Mutating an antibody Fv against a HigA family antidote protein

Target, a HigA family addiction module antidote protein from an unclassified Stenotrophomonas: MQTQRRECDETQPPLHPGQILAEDFMGPHRISGRVLACALQVSHSRIFNIVSHRSAITADTALRLARYFNTSPWFWMNLQIRFDLEVAEQQVPHPAVSITPLEPSDDGADDRWDAGAW

Starting Fv, numbered sequentially along each chain: VH: EVQLVESGGGLVQPGGSLRLSCAASGFEFSEYAMNWVRQAPGKGLEWVSWIFRMTRLTYYADSVKGRFTISRDNAKNSLSLQMNSLRDEDTAVYYCARGVHIYGIETIDVWGQGTTVTVSS VL: DIQMTQSPSSVSASVGDRVTITCRASQGVFRELAWYQQKPGKAPKFLIYAASNLQSGVPSRFSGSGSGTDFTLTISSLQPEDFATYYCLQSFLVPKTFGGGTKVEIK

Here is the predicted structure of the unmutated complex.
């Protein structure tokens, strides 16, 4: 039994959005992949690949899931973003560690142009 | 009647540990996301952590990540917060709070009355 | 992190006055903003969700508006029981963040 957080002993595997879909939405409502695919008006294979953790949730799928389950589409997209970054960060070493950060600009002219340009 | 009752607060020295609990009643606990929110004396509200329903997906505020662990036991209708490596700035009233999706927007709808954690040497 | 800036930090008003509290997000949060009321020694009370929708049991003198970055909470005719501190909360991105609070004092 753990008495403290075990930050260094084991990393948990990234949680695929398909697991959230299957366990938090389909299971409690007793919805099969076939029924869900029909309800979302998509192929059975699209749903199967997501719940089998073989495919990402795309924006199109996120919009359909959001409509059907009454969630924000951002809920699904944020789950996918979290998963993708966690998987990428498991690469050791990740190629990005060899990239030199851009130095912050200290050019005086930039002060004049920074006001919410973005 | 929906109720959340926190317990486990107390006095602890810096570097110590404490475990908070929250007993939930009056609703199907396993169908709701849960939050911890804290409020330091004389300060505003600060979100601390969130845990989802069946998969127990978690999120943490940067200020507590790596030190605090949120967990839930859906069979016992309880939410927990294990707090390790406590610091003076962790002194606050800690609220257990229920998350809900209303028309696709996640928010906090029900709060407990809070339990006080004091970290001082 | 999305910073939520509330203003004013405090306001003093008379019973019957119209009070407006603002909340500004450092980046767009669409309509994923809620408002809470907190009285001294008490837990926060849920008032408004999705920027403008009144929670059941909240008096109709409370209203919310806004989207994106600029949001307001309005009390159309201040009552003695409205003395409290008000907080906004964005739930669009993690970490969820509260505004700093606005204390409403009745003269």
């Amino acid at each position: 039994m753990q008495t403290q957080r075990r930050e260094c002993d084991e990393t948990q595997p990234p949680l695929h959005p398909g697991q959230i879909l299957a366990e938090d939405f389909m299971g409690p409502h007793r919805i099969s992949g076939r029924v869900l695919a029909c309800a979302l008006q998509v192929s059975h294979s699209r749903i199967f690949n997501i719940v089998s953790h073989r495919s990402a949730i795309t924006a199109d799928t996120a919009l359909r899931l959001a409509r059907y389950f009454n969630t924000s589409p951002w809920f699904w997209m944020n789950l996918q973003i979290r998963f993708d970054l966690e998987v990428a960060e498991q690469q050791v070493p990740h190629p990005a560690v060899s990239i030199t950060p851009l130095e912050p600009s200290d050019d005086g002219a930039d002060d004049r142009w920074d006001a919410g340009a973005w | 009647e929906v109720q959340l009752v926190e317990s486990g607060g107390g006095l602890v020295q810096p570097g110590g540990s404490l475990r908070l609990s929250c007993a939930a009643s009056g609703f199907e606990f396993s169908e709701y996301a849960m939050n911890w929110v804290r409020q330091a004396p004389g300060k505003g509200l600060e979100w601390v952590s969130w845990i989802f329903r069946m998969t127990r997906l978690t999120y943490y505020a940067d200020s507590v990540k790596g030190r605090f662990t949120i967990s839930r036991d859906n069979a016992k209708n309880s939410l927990s917060l294990q707090m390790n490596s406590l610091r003076d700035e962790d002194t606050a009233v800690y609220y257990c709070a229920r998350g809900v999706h209303i028309y696709g927007i996640e928010t906090i709808d029900v709060w407990g009355q809070g339990t006080t954690v004091t970290v001082s040497s | 992190d999305i910073q939520m800036t509330q203003s004013p930090s405090s306001v003093s008003a008379s019973v019957g006055d119209r009070v407006t509290i603002t909340c500004r997000a450092s980046q767009g949060v669409f309509r994923e903003l809620a408002w809470y009321q907190q009285k001294p020694g008490k837990a926060p009370k849920f008032l408004i969700y999705a920027a403008s929708n009144l929670q059941s049991g909240v008096p109709s003198r409370f209203s919310g508006s806004g989207s994106g970055t600029d949001f307001t909470l309005t009390i159309s005719s201040l009552q003695p029981e409205d003395f409290a501190t008000y907080y906004c909360l964005q739930s669009f991105l993690v970490p969820k963040t509260f505004g700093g609070g606005t204390k409403v004092e009745i003269k």

The site includes target helix residues Q19 to F25 and W74 to R82, plus the loop around S72. Heavy F52 sits against target I20, D24, F25 and F75, heavy T55 hydrogen-bonds to target D24, and light F30 and F92 lie against target W74. All structures and outcomes here come from computation, and none has been checked by experiment.

Design 1 changes F to L at heavy 52, T to V at heavy 58 and F to A at light 92. With these in place, it is predicted to fall far short of the start. No reliable complex emerges, though the smaller side chains may cover target F25, F75 and W74 less well.

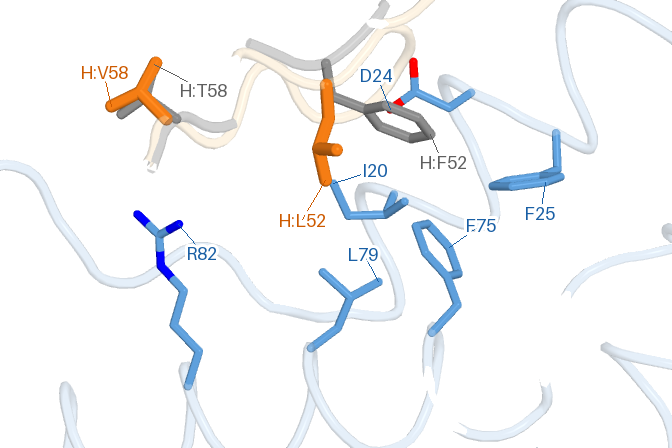
Heavy F52 to L and T58 to V overlaid on the earlier pose near target F25 and R82, with old side chains gray, new ones orange and target residues blue. Only one of the repeated predictions is pictured each time, with dashes for its possible hydrogen bonds; the text goes by what most predictions agree on, which may be fewer bonds.

Design 2 changes only F to R at heavy 52, and is modelled to bind far more loosely. Its placement is uncertain, but the largely hydrophobic patch probably disfavors a charge, even with target D24 nearby. The start remains the working design.

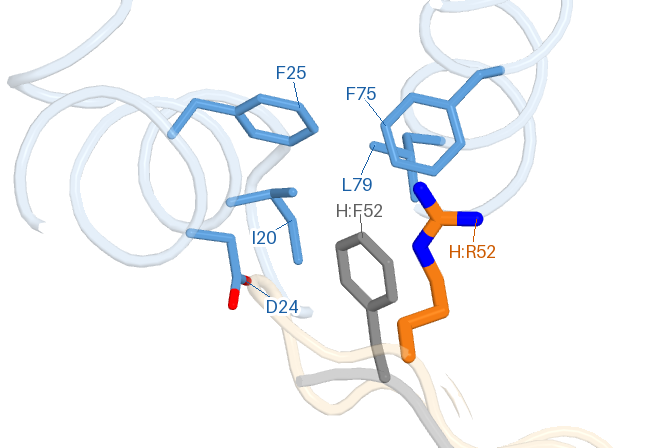
Heavy F52 to R overlaid on the earlier pose near target I20, D24, F25 and F75.

Design 3 changes H to F at heavy 101, G to M at heavy 104 and F to I at light 92. Against the working design, this raises predicted affinity. Heavy H101 only grazes target F75, whereas phenylalanine rests against T71, S72 and F75. Heavy M104 keeps glycine's backbone hydrogen bond with target S72, adds one to N70, and lies along A66, R67 and N70. Light I92 still meets target W74 and gains a backbone hydrogen bond to N78.

The pose shifts too: heavy W50 reaches target F75, and heavy R53 trades its hydrogen bond to the target D24 backbone for contact with F25. Broader packing plausibly explains the gain, though no mutation is isolated. All three carry forward.

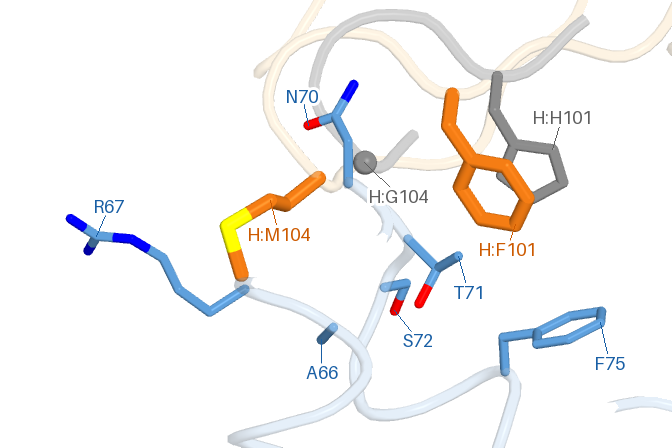
Heavy G104 to M and H101 to F beside target A66, R67, N70 and F75.

Design 4 changes F to R at heavy 52, T to Y at heavy 55 and E to L at light 32. With these, the Fv is predicted to underperform the working design badly, and has no dependable pose. Leucine cannot reproduce the hydrogen bond from light E32 to target S72, and tyrosine may crowd target D24, but the arginine alone could suffice.

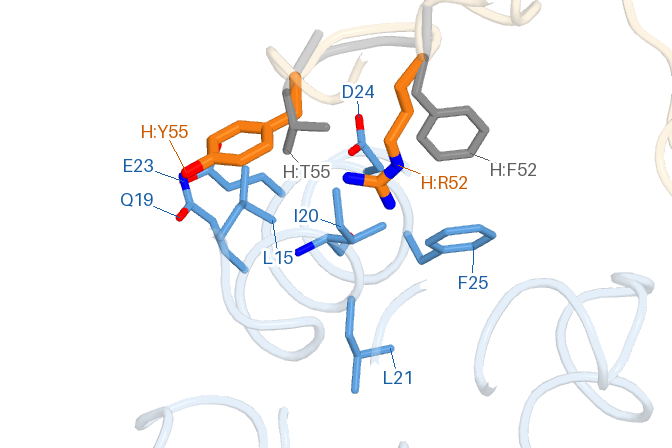
Heavy T55 to Y and F52 to R overlaid on the earlier pose near target I20, E23 and D24.

Design 5 changes F to N at heavy 101, M to Q at heavy 104 and F to W at light 30. It is expected to bind about as tightly as the working design, which stays. Heavy N101 exchanges target T71, S72 and F75 for contact and a backbone hydrogen bond with N70. Heavy Q104 keeps target A66 and the N70 bond, gains T71, and loses R67 and the S72 bond. Light W30 stays on target W74. Gains and losses may cancel.

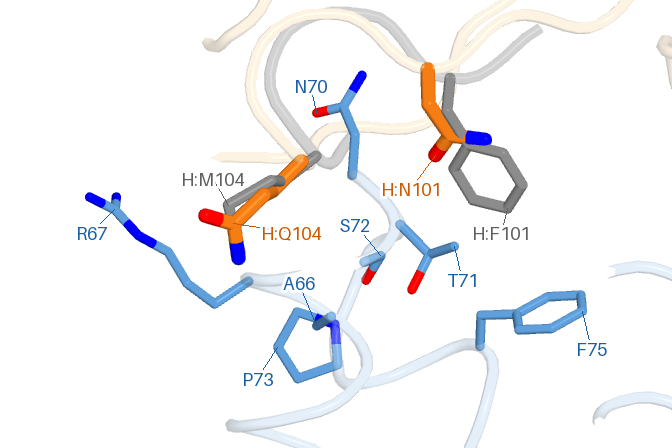
Heavy M104 to Q and F101 to N beside target A66, N70, T71 and F75.

Design 6 changes I to T at heavy 105, which raises computed affinity over the working design and is kept. Isoleucine has no consistent target contact, and threonine only brushes target S72. Elsewhere, heavy M54 and L57 gain packing with target D24 and L79 respectively, while heavy M104 loses its packing with target N70 and its S72 bond. These contacts do not clearly explain the gain.

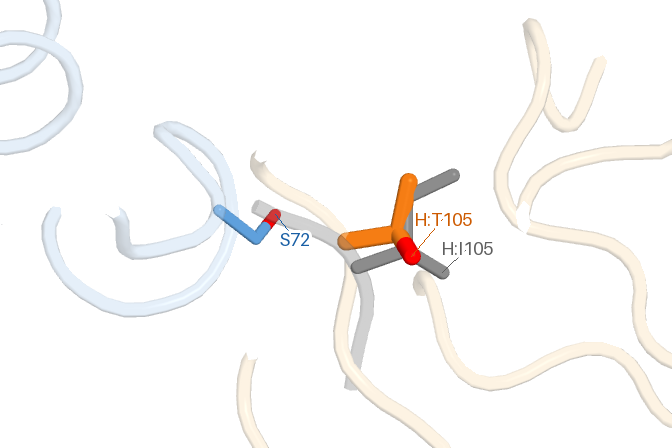
Heavy I105 to T beside target S72.

Design 7 changes R to G at heavy 53, F to Y at heavy 101 and E to P at heavy 106. With these in place, it is predicted to trail the working design by far. Its contacts cannot be assigned. Glycine and proline may reshape their loops, and the added hydroxyl may fit poorly by target T71 and F75.

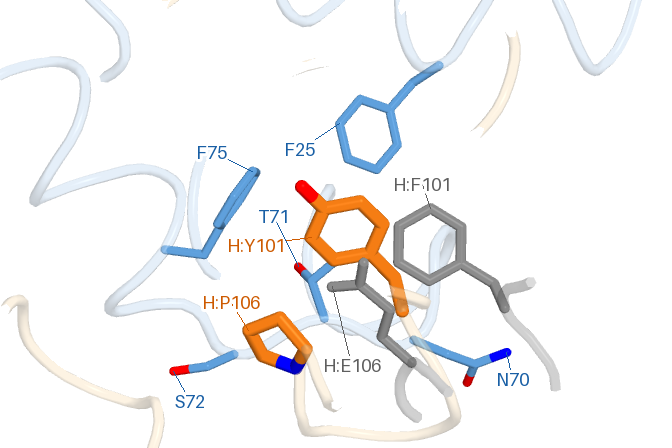
Heavy F101 to Y and E106 to P with target T71, S72 and F75.

Design 8 changes E to T at heavy 28, T to G at heavy 55 and I to P at light 92. Modelled binding is much looser, with no settled pose. Heavy E28 has no regular contact to lose, but glycine removes the hydroxyl that bonds to target D24, and proline may distort the backbone facing target N78.

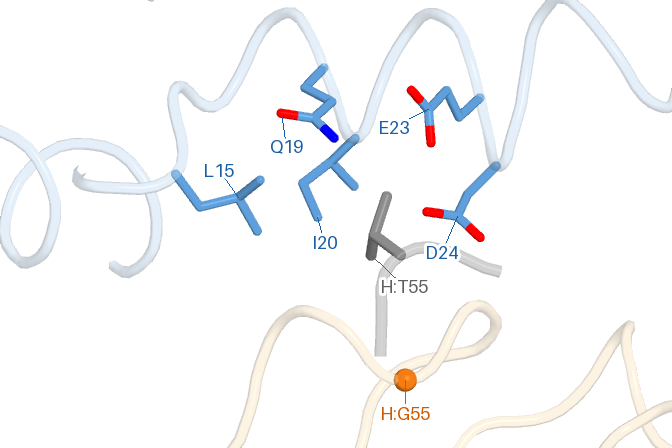
Heavy T55 to G overlaid on the earlier pose near target I20, E23 and D24.

Design 9 changes R to I at heavy 53 and F to N at light 30. Relative to the working design, this sharply lowers predicted affinity and leaves the pose unresolved. Losing a positive charge near target D24, or a ring against target W74, could be responsible.

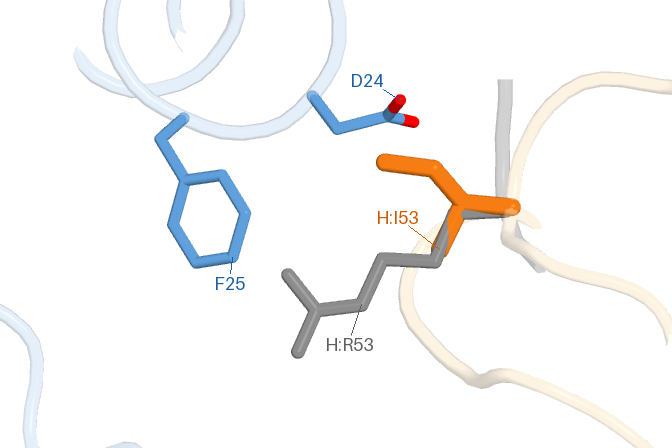
Heavy R53 to I overlaid on the earlier pose near target D24 and F25.

Design 10 changes Y to K at heavy 59, F to Y at heavy 101 and F to P at light 30. So mutated, the Fv is predicted to do far worse than the working design. No trustworthy pose shows why, but lysine may repel target R82, where tyrosine packs, and proline gives target W74 no aromatic partner.

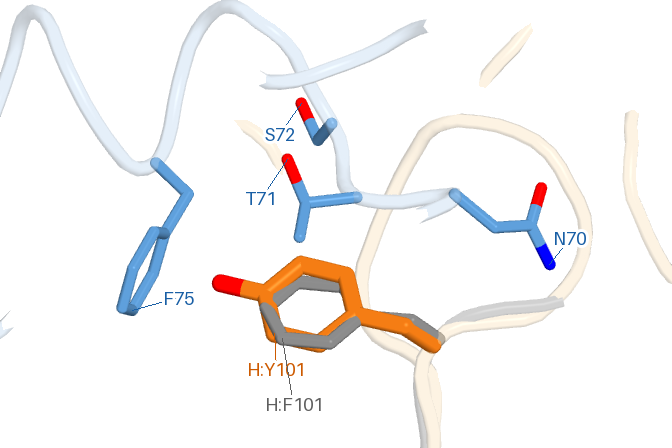
Heavy F101 to Y overlaid on the earlier pose near target T71 and F75.

Design 11 changes R to S at heavy 53, F to L at heavy 101 and F to V at light 30. It is expected to bind much more loosely, in no clear orientation. Each side chain shrinks, perhaps thinning contact with target F25, F75 and W74.

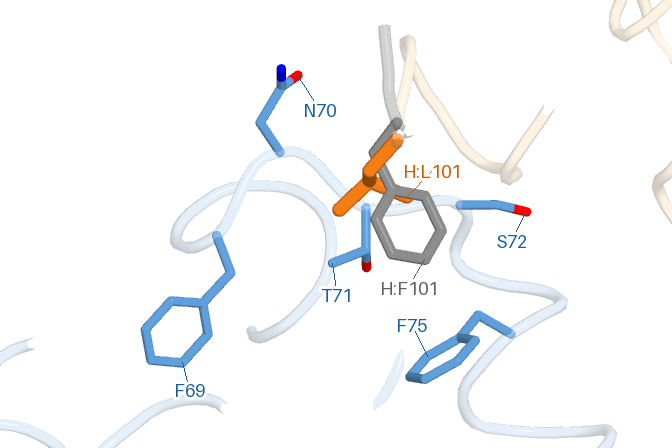
Heavy F101 to L overlaid on the earlier pose near target T71 and F75.

Design 12 changes F to D at heavy 52, L to Y at heavy 57 and Y to L at heavy 59. Against the working design, computed affinity drops steeply and placement is unreliable. Aspartate beside target D24 is a likely liability, and the other mutations may disturb packing around target I20 and R82.

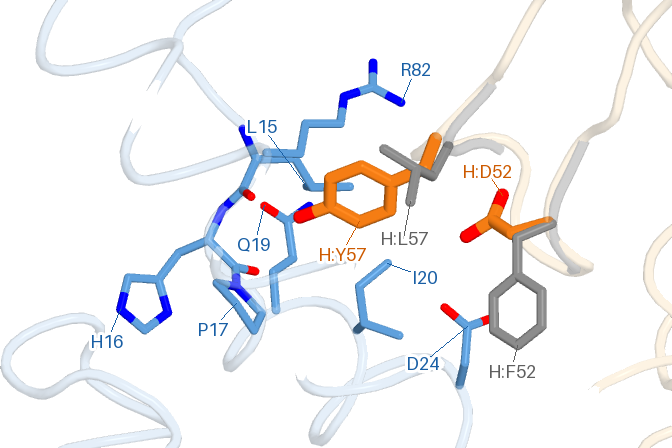
Heavy L57 to Y and F52 to D overlaid on the earlier pose near target I20, D24 and R82.

Design 13 changes R to Y at heavy 53, E to D at light 32 and L to F at light 93. With these, it is predicted to lag far behind the working design, without a convincing pose. The shorter acid may miss target S72, and the rings may crowd target D24 and N78, which the original residues only skim.

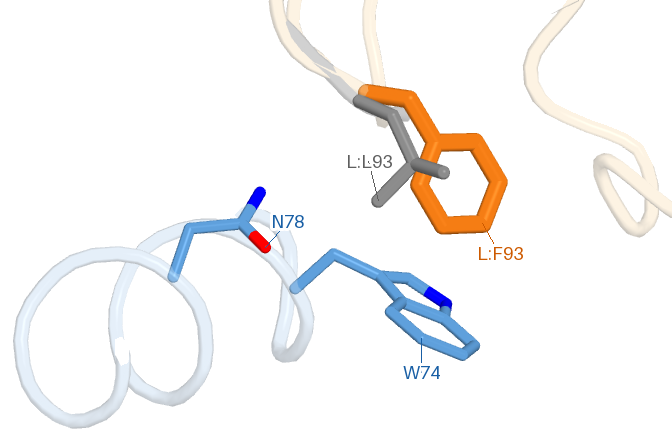
Light L93 to F overlaid on the earlier pose near target W74 and N78.

Design 14 changes R to Q at heavy 53 and I to E at heavy 102. Modelled binding is far weaker and the pose indeterminate. The original residues only graze target D24, F25 and N70, so contacts explain little, though the shift toward negative charge may matter.

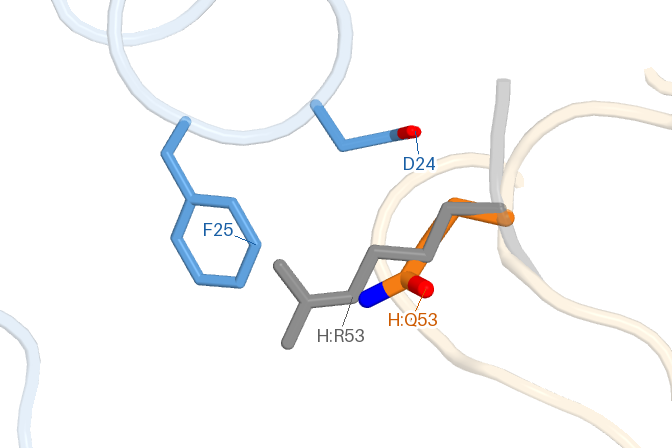
Heavy R53 to Q overlaid on the earlier pose near target D24 and F25.

Design 15 changes E to S at heavy 106 and F to Y at light 30. With the working design as baseline, predicted affinity rises, and both carry forward. As before, heavy 106 brushes target S72 and light 30 lies against target W74. Heavy M104 regains packing with target N70, while the packing gained in design 6 disappears. Neither the cause nor the responsible mutation is clear.

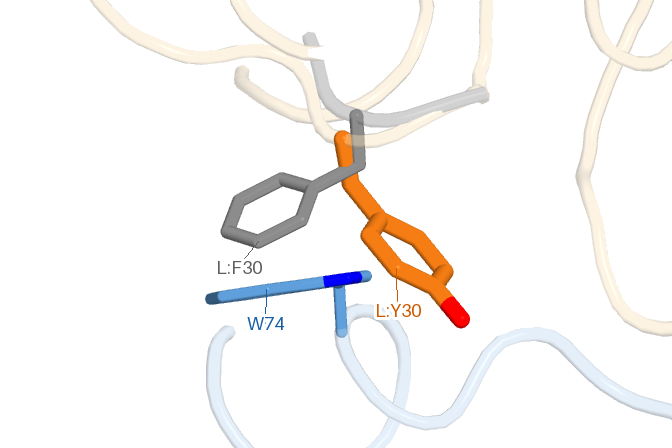
Light F30 to Y beside target W74.

Design 16 changes Y to M at heavy 59. With it, the Fv is predicted to roughly match the working design, which stays. Methionine still lies against target R82, suggesting a ring is optional, although heavy L57 and T58 lose their contacts with that arginine.

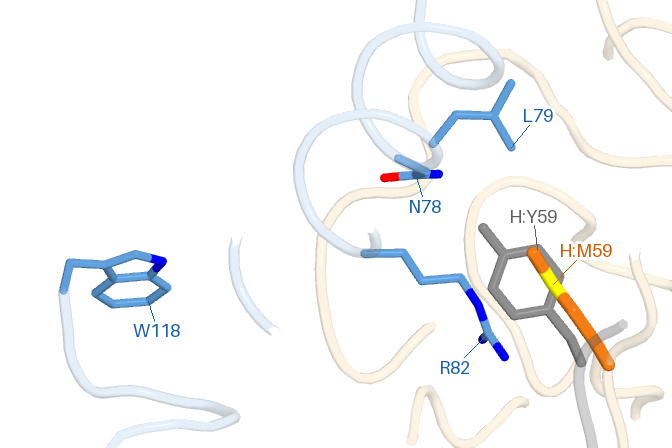
Heavy Y59 to M beside target N78, L79 and R82.

Design 15 is the best overall, predicted to be far better than the start, with moderate confidence in its interface. It carries heavy F101, M104, T105 and S106, and light Y30 and I92.

Final sequence: VH: EVQLVESGGGLVQPGGSLRLSCAASGFEFSEYAMNWVRQAPGKGLEWVSWIFRMTRLTYYADSVKGRFTISRDNAKNSLSLQMNSLRDEDTAVYYCARGVFIYMTSTIDVWGQGTTVTVSS VL: DIQMTQSPSSVSASVGDRVTITCRASQGVYRELAWYQQKPGKAPKFLIYAASNLQSGVPSRFSGSGSGTDFTLTISSLQPEDFATYYCLQSILVPKTFGGGTKVEIK

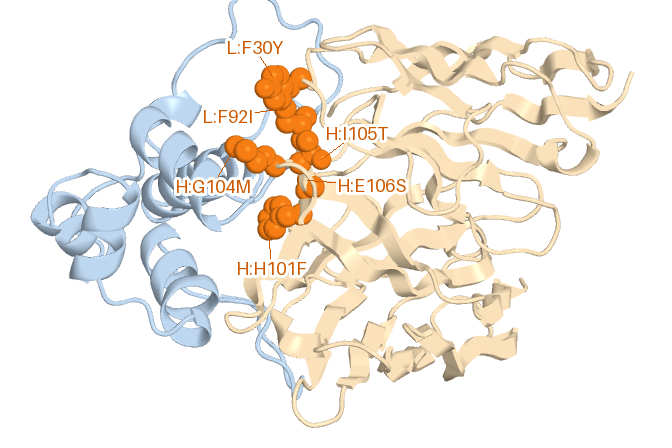
The final complex, with the target pale blue, the binder pale orange and side chains that differ from the start as orange spheres.

The predictions favor phenylalanine at heavy 52 against target I20, F25 and F75, a small hydrogen-bonding side chain at heavy 55 for target D24, and uncharged packing from heavy 57 and 59 at target R82. Along target A66 to F75, they favor F and M at heavy 101 and 104, although N and Q do about as well in one combination, followed by small polar residues at heavy 105 and 106. They also favor an aromatic at light 30 and isoleucine at light 92 around target W74, with light E32 bonding to target S72.

They disfavor charge at heavy 52, most directly arginine. Every design that replaces heavy R53, heavy T55 or light E32, removes the aromatic at light 30, or introduces proline is also predicted to bind far worse, but those mutations always come with others, so these warnings are less certain.